The starting design is a nanobody (VHH) with no reliably predicted position on its target, an HPt domain-containing protein from an unclassified Picosynechococcus. All structures and binding outcomes here are computer predictions, not measurements.

Target sequence: MFDDSRLAAEISLDDLMEIVSDDVEVLKDVLKSFLEDAPKLLQEMQNGLLSQDLETIERNAHTLKSNSRLFRAKIFAEQCQALEDNARQSNWSSVTVQVPKLCQNFQVIARVLTAKLEQL

Starting nanobody: QVQLQESGGGLVQPGGSLRLSCAASGSLSGIVVIGWYRQVPGKERELVATILSSGRTTFADSARGRFTISRGNAKNTVYLQMNNLKPEDTAVYYCWSLSFGGGAQLTWGQGTQVTVSS

The predicted pose of the binder on its target:
């Protein structure tokens, strides 16, 4: 059974809140921007599987890794790192498994962040 | 990637005005928020004003009513208009942005000195 609780438990807004000097309205807009942009990155990775575009998969995994660290999503970022590495090495057998799994795990991240956004 | 360049700092008398400029290069569609921090020597940086991609603006209490923030016509420049300046406004002012284009990027400009003294 995949451990959604571990993905969820590490999510924190503390770093981002420090970056925006405790401005809750700025924090909300940053969260909304991430929740809008991340699905687009994931969709482009899925399209990259169909078109055999490893460069897009690598680039988008790198971007999503970096963005997820703002929310202390360490486990998710490590999954992005592994996908980035396998895309760079042309390891298609891993990439074809990892992209769908990353999409599923992002649903957990998005649910947690959406709940936090609503409580602000 | 986003890069930021400030200008407009200087020496001004109490009660005077200055207009700071921050020129952003790179993809402006990736910028989520851009704004200004200031730092007095020996103190932590203070957020002064921001403008969000939505157009919403925010201000620190110390700046509210005296400062305004706006974007230029081409939307690649952000201005901080500082009116009725006080000696406690003396600081290095930094332009600052958070962008999601090409990865999370927190960018700081080089800073511009504002000195309010008679």
């Amino acid at each position: 059974m995949f451990d959604d609780s571990r993905l969820a438990a590490e999510i924190s807004l503390d770093d981002l809140m420090e970056i925006v000097s405790d401005d809750v309205e700025v924090l909300k807009d940053v969260l909304k921007s991430f929740l809008e942009d991340a699905p687009k990155l994931l969709q482009e990775m899925q399209n990259g599987l169909l078109s055999q575009d490893l460069e897009t998969i690598e680039r988008n995994a790198h971007t999503l890794k970096s963005n997820s660290r703002l929310f202390r999503a360490k486990i998710f970022a490590e999954q992005c790192q592994a996908l980035e590495d396998n895309a760079r090495q042309s390891n298609w057998s891993s990439v074809t498994v990892q992209v769908p799994k990353l999409c599923q795990n992002f649903q957990v991240i998005a649910r947690v962040l959406t709940a936090k956004l609503e409580q602000l | 990637q986003v890069q930021l360049q400030e200008s407009g700092g200087g020496l001004v008398q109490p009660g005077g005005s200055l207009r700071l400029s921050c020129a952003a290069s790179g993809s402006l569609s990736g910028i989520v928020v851009i704004g200004w921090y200031r730092q007095v020597p020996g103190k932590e940086r203070e957020l002064v004003a921001t403008i969000l991609s939505s157009g919403r603006t925010t201000f620190a209490d110390s700046a509210r009513g005296r400062f305004t923030i706006s974007r230029g016509n081409a939307k690649n420049t952000v201005y901080l208009q500082m009116n009725n300046l006080k000696p406690e406004d003396t600081a290095v002012y930094y332009c600052w942005s958070l962008s999601f284009g090409g990865g999370a990027q927190l960018t700081w400009g080089q800073g511009t000195q504002v000195t309010v003294s008679s």

Residues are numbered sequentially along each chain, not by an antibody scheme. Each round mutates the template, the best binder so far.

## Round 1: Thr58Ile

Predicted affinity after Thr58Ile stands below the template's. This CDR2 mutation trades a hydroxyl for more hydrocarbon. Neither version docks convincingly, so no contact explains the loss.

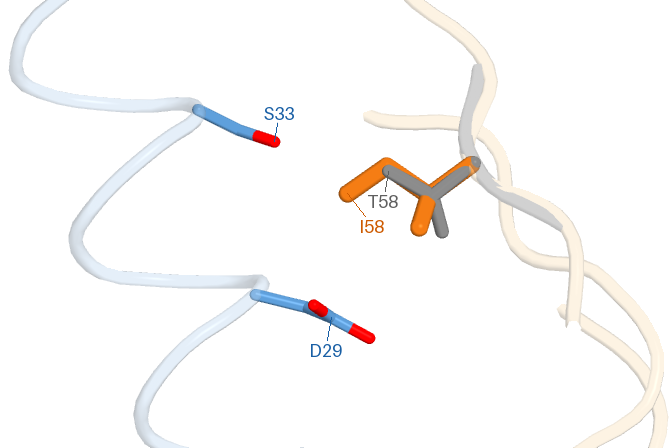
Thr58Ile near target Asp29 and Ser33, old binder overlaid on the new pose, with the old side chain gray, the new orange and target residues blue. Dashes in these pictures mark polar contacts in a single prediction; the text goes by what most predictions agree on, which may be fewer bonds.

## Round 2: Leu98Trp

The Leu98Trp variant is predicted to be a worse binder than the template. A large aromatic side chain in CDR3 leaves the placement just as uncertain, and the starting design stays.

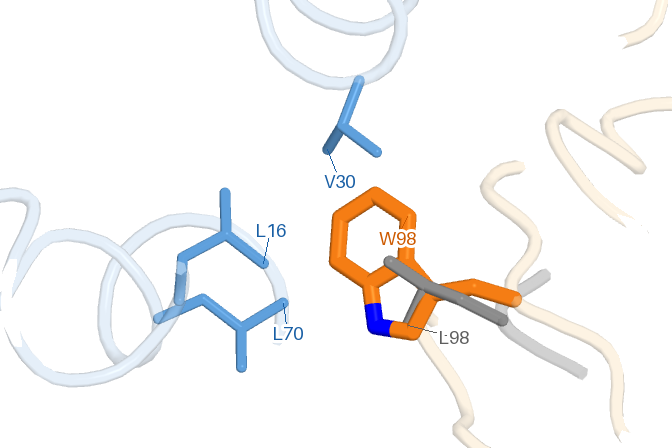
Leu98Trp with target Leu16, Val30 and Leu70.

## Round 3: Val32Ile and Thr58Ile

With Val32Ile and Thr58Ile in place, predicted binding falls. Lengthening CDR1 residue 32 by one carbon does not rescue the CDR2 mutation, and there is still no dependable interface to inspect.

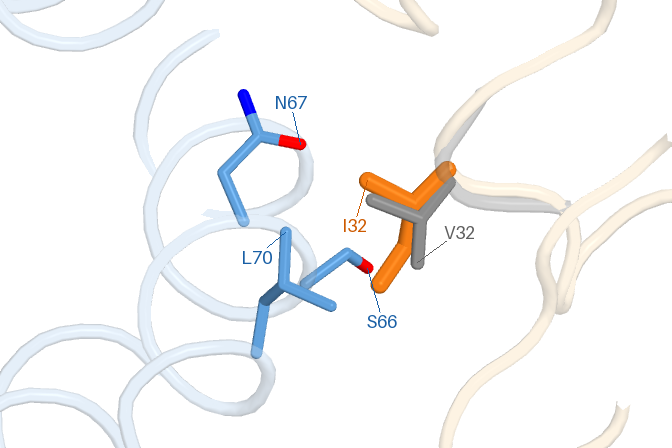
Val32Ile near target Ser66, Asn67 and Leu70, old binder overlaid on the new pose.

## Round 4: Leu52Thr, Gly102Leu and Gly103Ile

For Leu52Thr, Gly102Leu and Gly103Ile, the model reports impaired binding. CDR2 gets a smaller, more polar residue, and CDR3 trades two flexible glycines for hydrophobic bulk. Without a settled pose, the cause stays open.

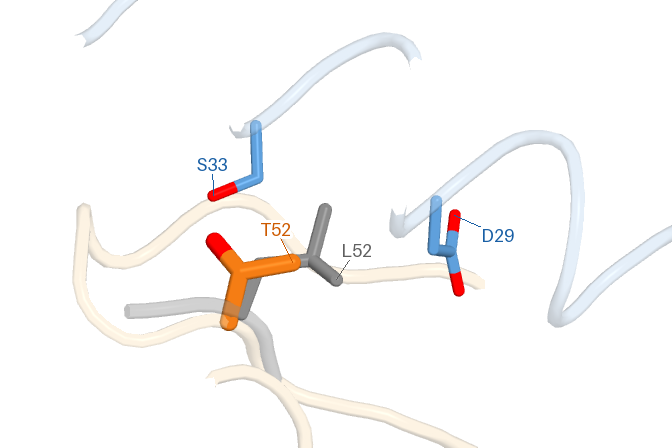
Leu52Thr near target Asp29 and Ser33, old binder overlaid on the new pose.

## Round 5: Val32Trp

In silico, the Val32Trp variant's affinity declines relative to the template. Like the valine, the much larger CDR1 tryptophan yields no trustworthy pose, so the starting design remains the template.

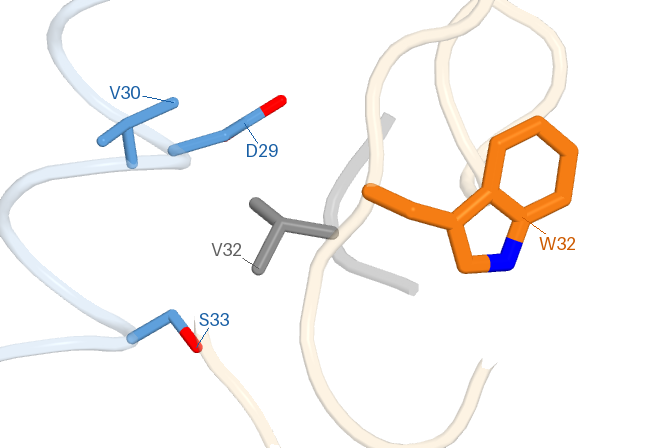
Val32Trp with target Asp29, Val30 and Ser33.

## Round 6: Val32Ile and Phe100Leu

Here is the prediction for Val32Ile with Phe100Leu: binding is up. A defined interface appears where there was none. Ile32 in CDR1 rests against target Val30 and Ser33, while Leu100 in CDR3 meets target Phe34 and Asn67.

Medium-sized aliphatic side chains plausibly fit this helical surface well, although neither mutation is tested alone. Both enter the template.

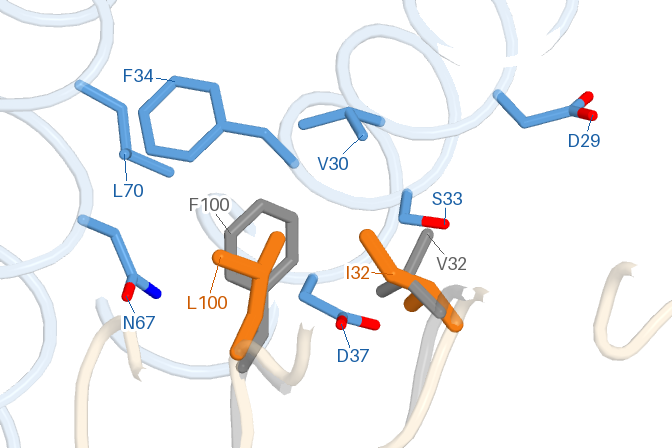
Phe100Leu and Val32Ile with target Val30, Ser33, Phe34 and Asn67.

## Round 7: Leu52Gln, Ser53Arg and Gly102Asp

Predicted affinity after Leu52Gln, Ser53Arg and Gly102Asp stands above the template's, and all three are kept. In CDR2, Ser53 had no consistent partner, whereas Arg53 hydrogen-bonds to target Ser33 and forms a salt bridge with target Asp37. Gln52 keeps the leucine's contact with target Asp29 and adds Val26. Asp102, like the glycine, only grazes target His62 and Thr63.

Elsewhere, binder Tyr37 loses its hydrogen bond to the target Ile19 backbone, and binder Thr50 leaves target Val26. A positive charge reaching an acidic patch is a plausible source of the gain, but it is not isolated.

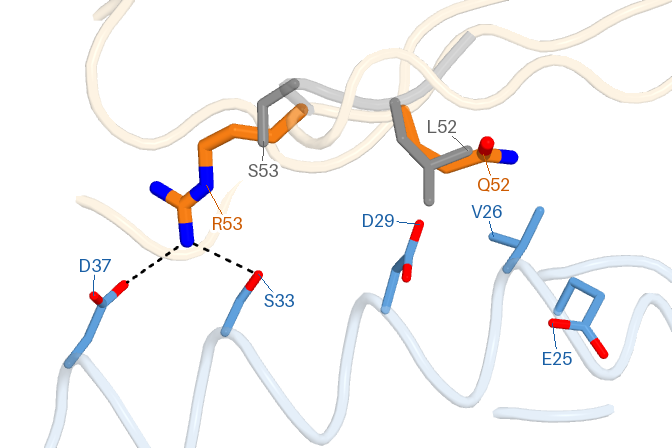
Leu52Gln and Ser53Arg with target Val26, Asp29, Ser33 and Asp37.

## Round 8: Ile32Thr and Trp96Tyr

The variant carrying Ile32Thr and Trp96Tyr is modelled as a worse binder than the template. Thr32 still meets target Val30 and Ser33, but offers less nonpolar surface. In CDR3, Tyr96 loses the tryptophan's faint contact with target Ile19. Reduced hydrophobic burial may be the cost, even though binder Thr50 regains target Val26.

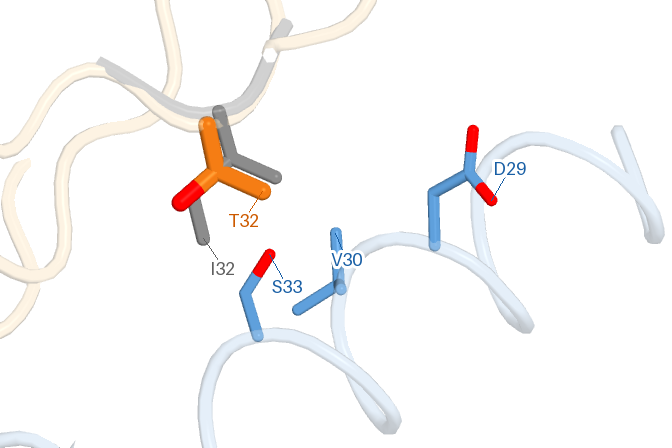
Ile32Thr with target Asp29, Val30 and Ser33.

## Round 9: Ser54Tyr and Ala104Ser

With Ser54Tyr and Ala104Ser in place, predicted binding falls sharply. In CDR2, the serine's hydrogen bond to target Asp29 gives way to tyrosine packing on target Glu36 and hydrogen-bonding to Lys40. In CDR3, Ser104 still touches target Leu70 but loses the alanine's backbone hydrogen bonds to target Ser66 and Asn67.

The new contacts apparently do not repay the old. Notice that changing a side chain can cost bonds made by the backbone.

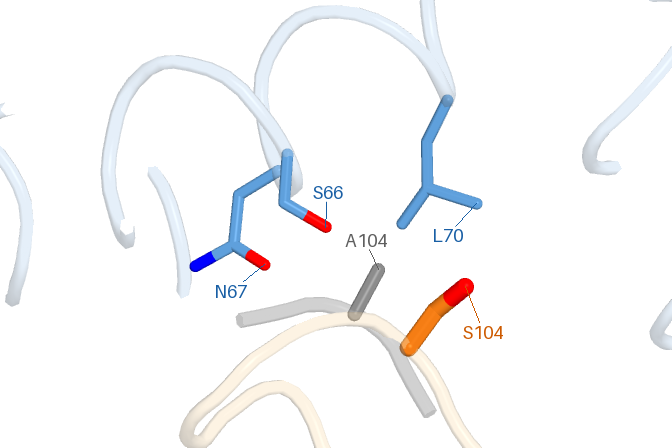
Ala104Ser with target Ser66, Asn67 and Leu70.

## Round 10: Arg56Ser, Leu100Tyr and Gly101Lys

For Arg56Ser, Leu100Tyr and Gly101Lys, the model reports severely impaired binding, with no reliable pose. In the template, CDR2's Arg56 forms salt bridges with target Glu25 and Asp29. Leu100 nestles against target Phe34 and Asn67, its backbone hydrogen-bonding to the latter, and Gly101 brushes target Thr63. Lost charge pairing or a crowded CDR3 could each be responsible.

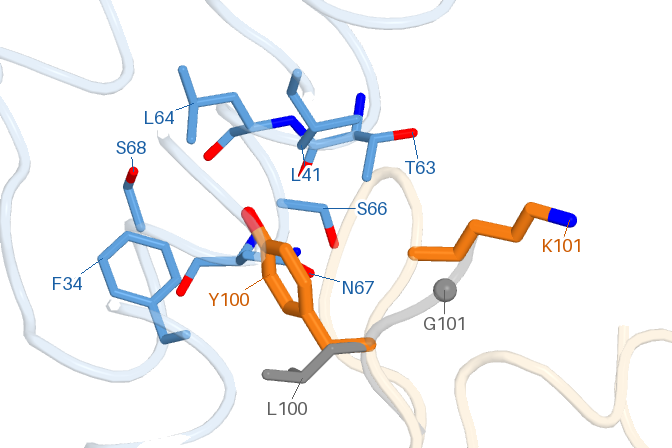
Leu100Tyr and Gly101Lys near target Phe34, Thr63 and Asn67, variant overlaid on the earlier pose.

## Round 11: Ile32Lys and Leu98Asp

In silico, affinity with Ile32Lys and Leu98Asp declines steeply, and the placement becomes uncertain. Both original side chains cover target Val30, with Ile32 also touching target Ser33. Burying charges against a valine strips them of water without offering a partner, which probably explains the loss.

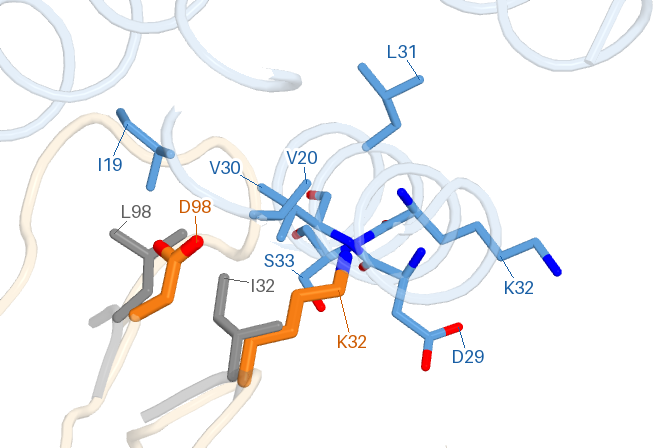
Ile32Lys and Leu98Asp near target Val30 and Ser33, variant overlaid on the earlier pose.

## Round 12: Arg53Ser and Ser54Gln

Here is the prediction for Arg53Ser with Ser54Gln: binding is far down. The pose is no longer dependable. The mutations replace the residues that link CDR2 to target Ser33 and Asp37 (Arg53) and Asp29 (Ser54). The round 6 design docks with Ser53, so losing the arginine may not be the whole explanation.

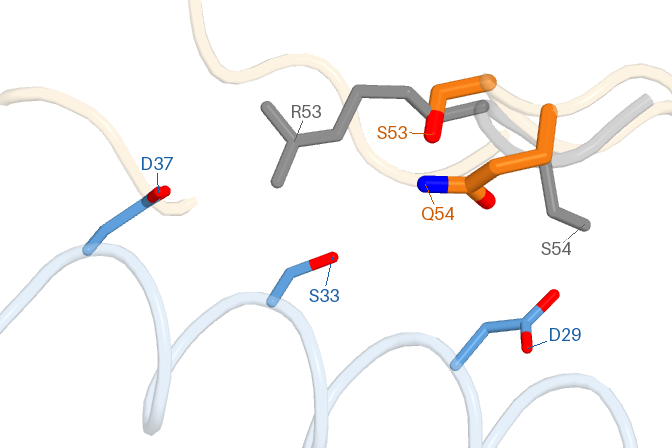
Arg53Ser and Ser54Gln near target Asp29, Ser33 and Asp37, variant overlaid on the earlier pose.

## Round 13: Arg53Thr, Gly101Tyr and Gly103Glu

Predicted affinity after Arg53Thr, Gly101Tyr and Gly103Glu stands far below the template's, again without a credible pose. Threonine cannot reproduce the salt bridge to target Asp37. Both glycines skim target Thr63, and Gly103 also skims Ser66 and Asn67, so larger residues may crowd that helix or distort CDR3.

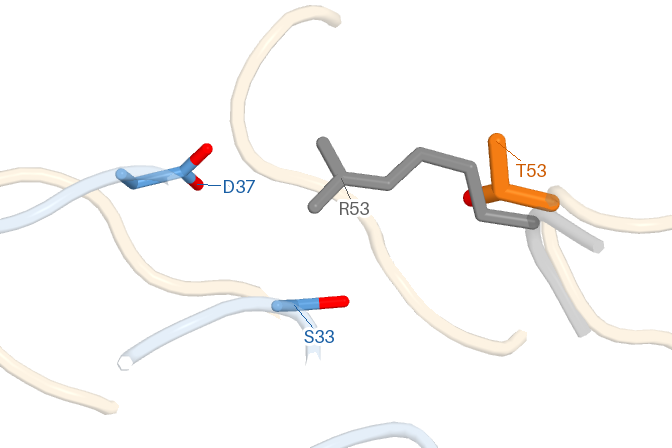
Arg53Thr near target Ser33 and Asp37, variant overlaid on the earlier pose.

## Round 14: Leu106Gln

The Leu106Gln variant is predicted to be a better binder and becomes the template. This CDR3 leucine only brushed target Ile19, whereas glutamine packs against it, and binder Thr50 recovers target Val26. Glutamine may suit the spot because its methylenes can touch the isoleucine while its amide stays in water.

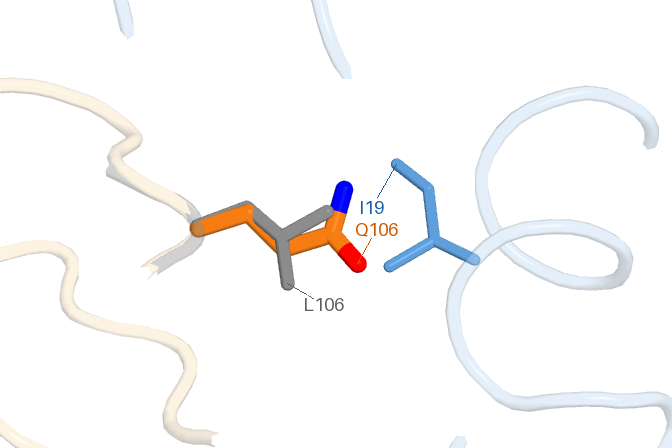
Leu106Gln with target Ile19.

## Round 15: Arg53Tyr and Leu100Arg

With Arg53Tyr and Leu100Arg in place, predicted binding falls, and the nanobody docks differently. Arg53 was bonded to target Ser33, Glu36 and Asp37, but Tyr53 has no lasting partner. Arg100 gives up the leucine's hold on target Phe34 and Asn67 for a salt bridge with target Asp29. One new charge pair seemingly cannot replace both anchors.

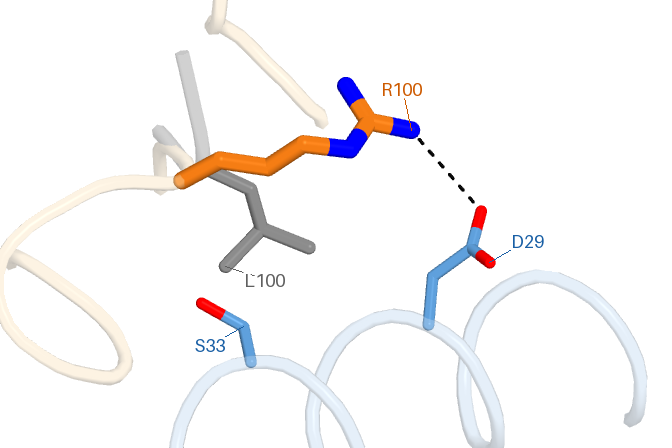
Leu100Arg with target Asp29 and Ser33, old binder overlaid on the new pose.

## Round 16: Gln52Leu

For Gln52Leu, the model reports improved binding, so the original leucine returns to the template. Both residues contact target Val26 and Asp29, but leucine is probably the better hydrophobic match for the valine. Binder Thr58 also gains target Val26, while framework Leu47 leaves target Asp23. The glutamine may simply have ridden along in round 7.

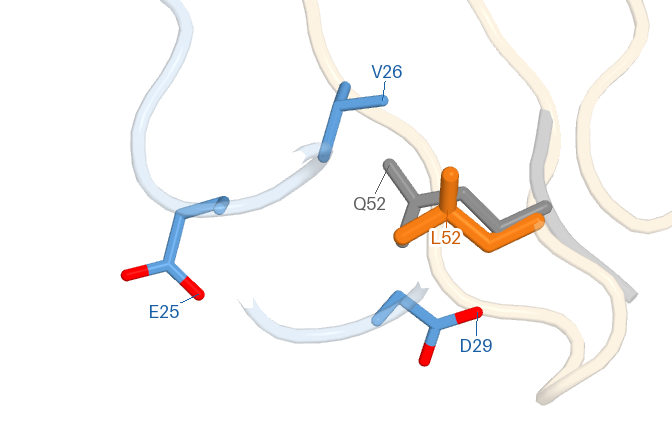
Gln52Leu with target Glu25, Val26 and Asp29.

## Round 17: Arg56Lys and Asp102Gly

In silico, affinity with Arg56Lys and Asp102Gly improves over the template, and both are kept. Lys56 has no regular partner, so the arginine's salt bridge to target Glu25 disappears, as does binder Thr58's hydrogen bond to target Asp23. Gly102, like the aspartate, scarcely meets target His62 and Thr63.

The contacts do not explain this gain. Glycine might ease the CDR3 turn, but that is conjecture.

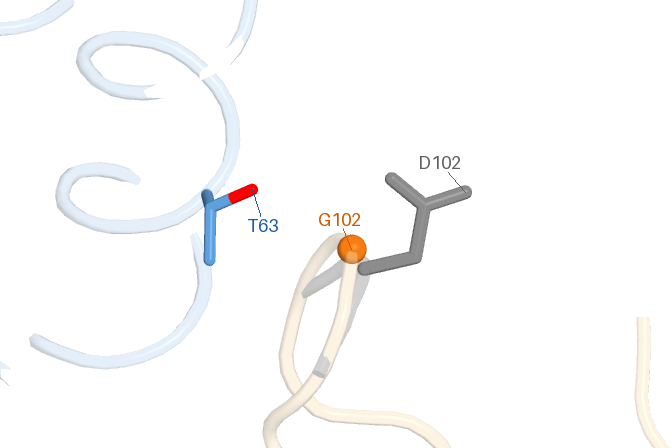
Asp102Gly with target Thr63.

## Round 18: Leu100Arg

Here is the prediction for Leu100Arg alone: binding is far down. Leu100 packs against target Ser33, Phe34 and Asn67, with a backbone hydrogen bond to Asn67. Arginine instead pairs with target Asp29 in a different pose. This isolates position 100 and suggests that a snug nonpolar fit matters more here than an added salt bridge.

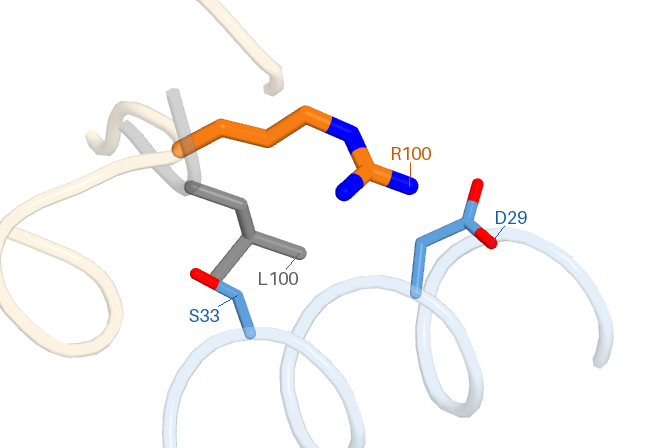
Leu100Arg with target Asp29 and Ser33, old binder overlaid on the new pose.

## Round 19: Arg53Asn and Leu100Val

Predicted affinity after Arg53Asn and Leu100Val stands far below the template's. Asn53 retains none of the arginine's contacts with target Asp29, Ser33, Glu36 and Asp37. Val100 touches target Val30 and Ser33 but no longer reaches Phe34 or Asn67.

The pose shifts, and binder Ile32, Leu47 and Leu52 lose target Ser33, Val20 and Asp29, respectively. Both replacements are probably too short, though their effects cannot be separated.

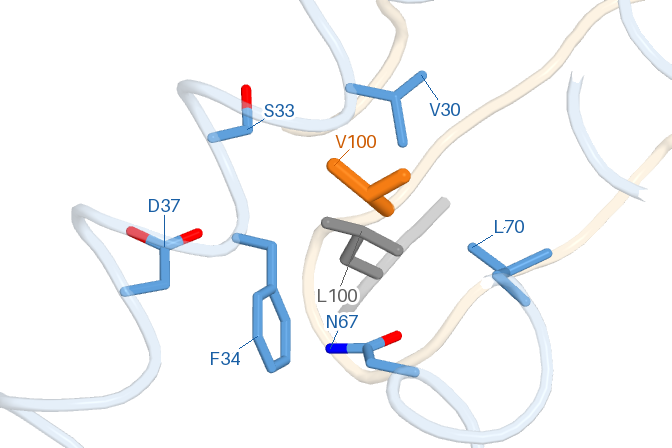
Leu100Val with target Val30, Ser33, Phe34 and Asn67.

## What the target favors

The best design comes from round 17. It carries Val32Ile, Ser53Arg, Arg56Lys, Phe100Leu and Leu106Gln, has a confidently modelled interface, and is predicted to bind far better than the start.

Final nanobody: QVQLQESGGGLVQPGGSLRLSCAASGSLSGIIVIGWYRQVPGKERELVATILRSGKTTFADSARGRFTISRGNAKNTVYLQMNNLKPEDTAVYYCWSLSLGGGAQQTWGQGTQVTVSS

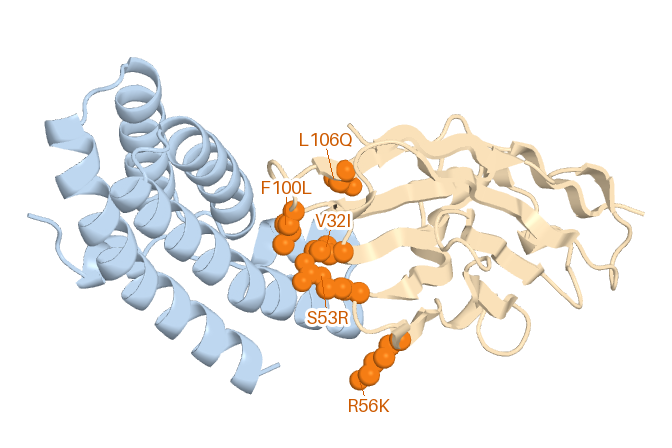
The final complex, with the target pale blue, the binder pale orange and side chains that differ from the start as orange spheres.

The predictions favor aliphatic side chains over the target's nonpolar residues. Binder Ile32 and Leu98 cover target Val30, Leu100 reaches Phe34, and Val33 and Leu52 join Thr58 around Val26. Binder Leu47 meets target Val20, while Gln106 packs on target Ile19, whose backbone hydrogen-bonds to binder Tyr37.

Polar contacts secure the edges. The predictions favor a long, positive side chain at binder position 53, facing target Glu36 and Asp37, although arginine is never tested in isolation. They also favor a CDR3 with glycines at 101 to 103 and alanine at 104, where the backbones of Leu100 and Ala104 bond to target Asn67, and Ala104 also to Ser66.

The changes to avoid, mostly judged from combined mutations, are charges against target Val30, replacement of binder Arg53 or Leu100, and larger residues at binder positions 54, 101, 103 and 104. A salt bridge alone is no guarantee: predicted binding drops when position 100 gains one, and rises in the round where position 56 loses one.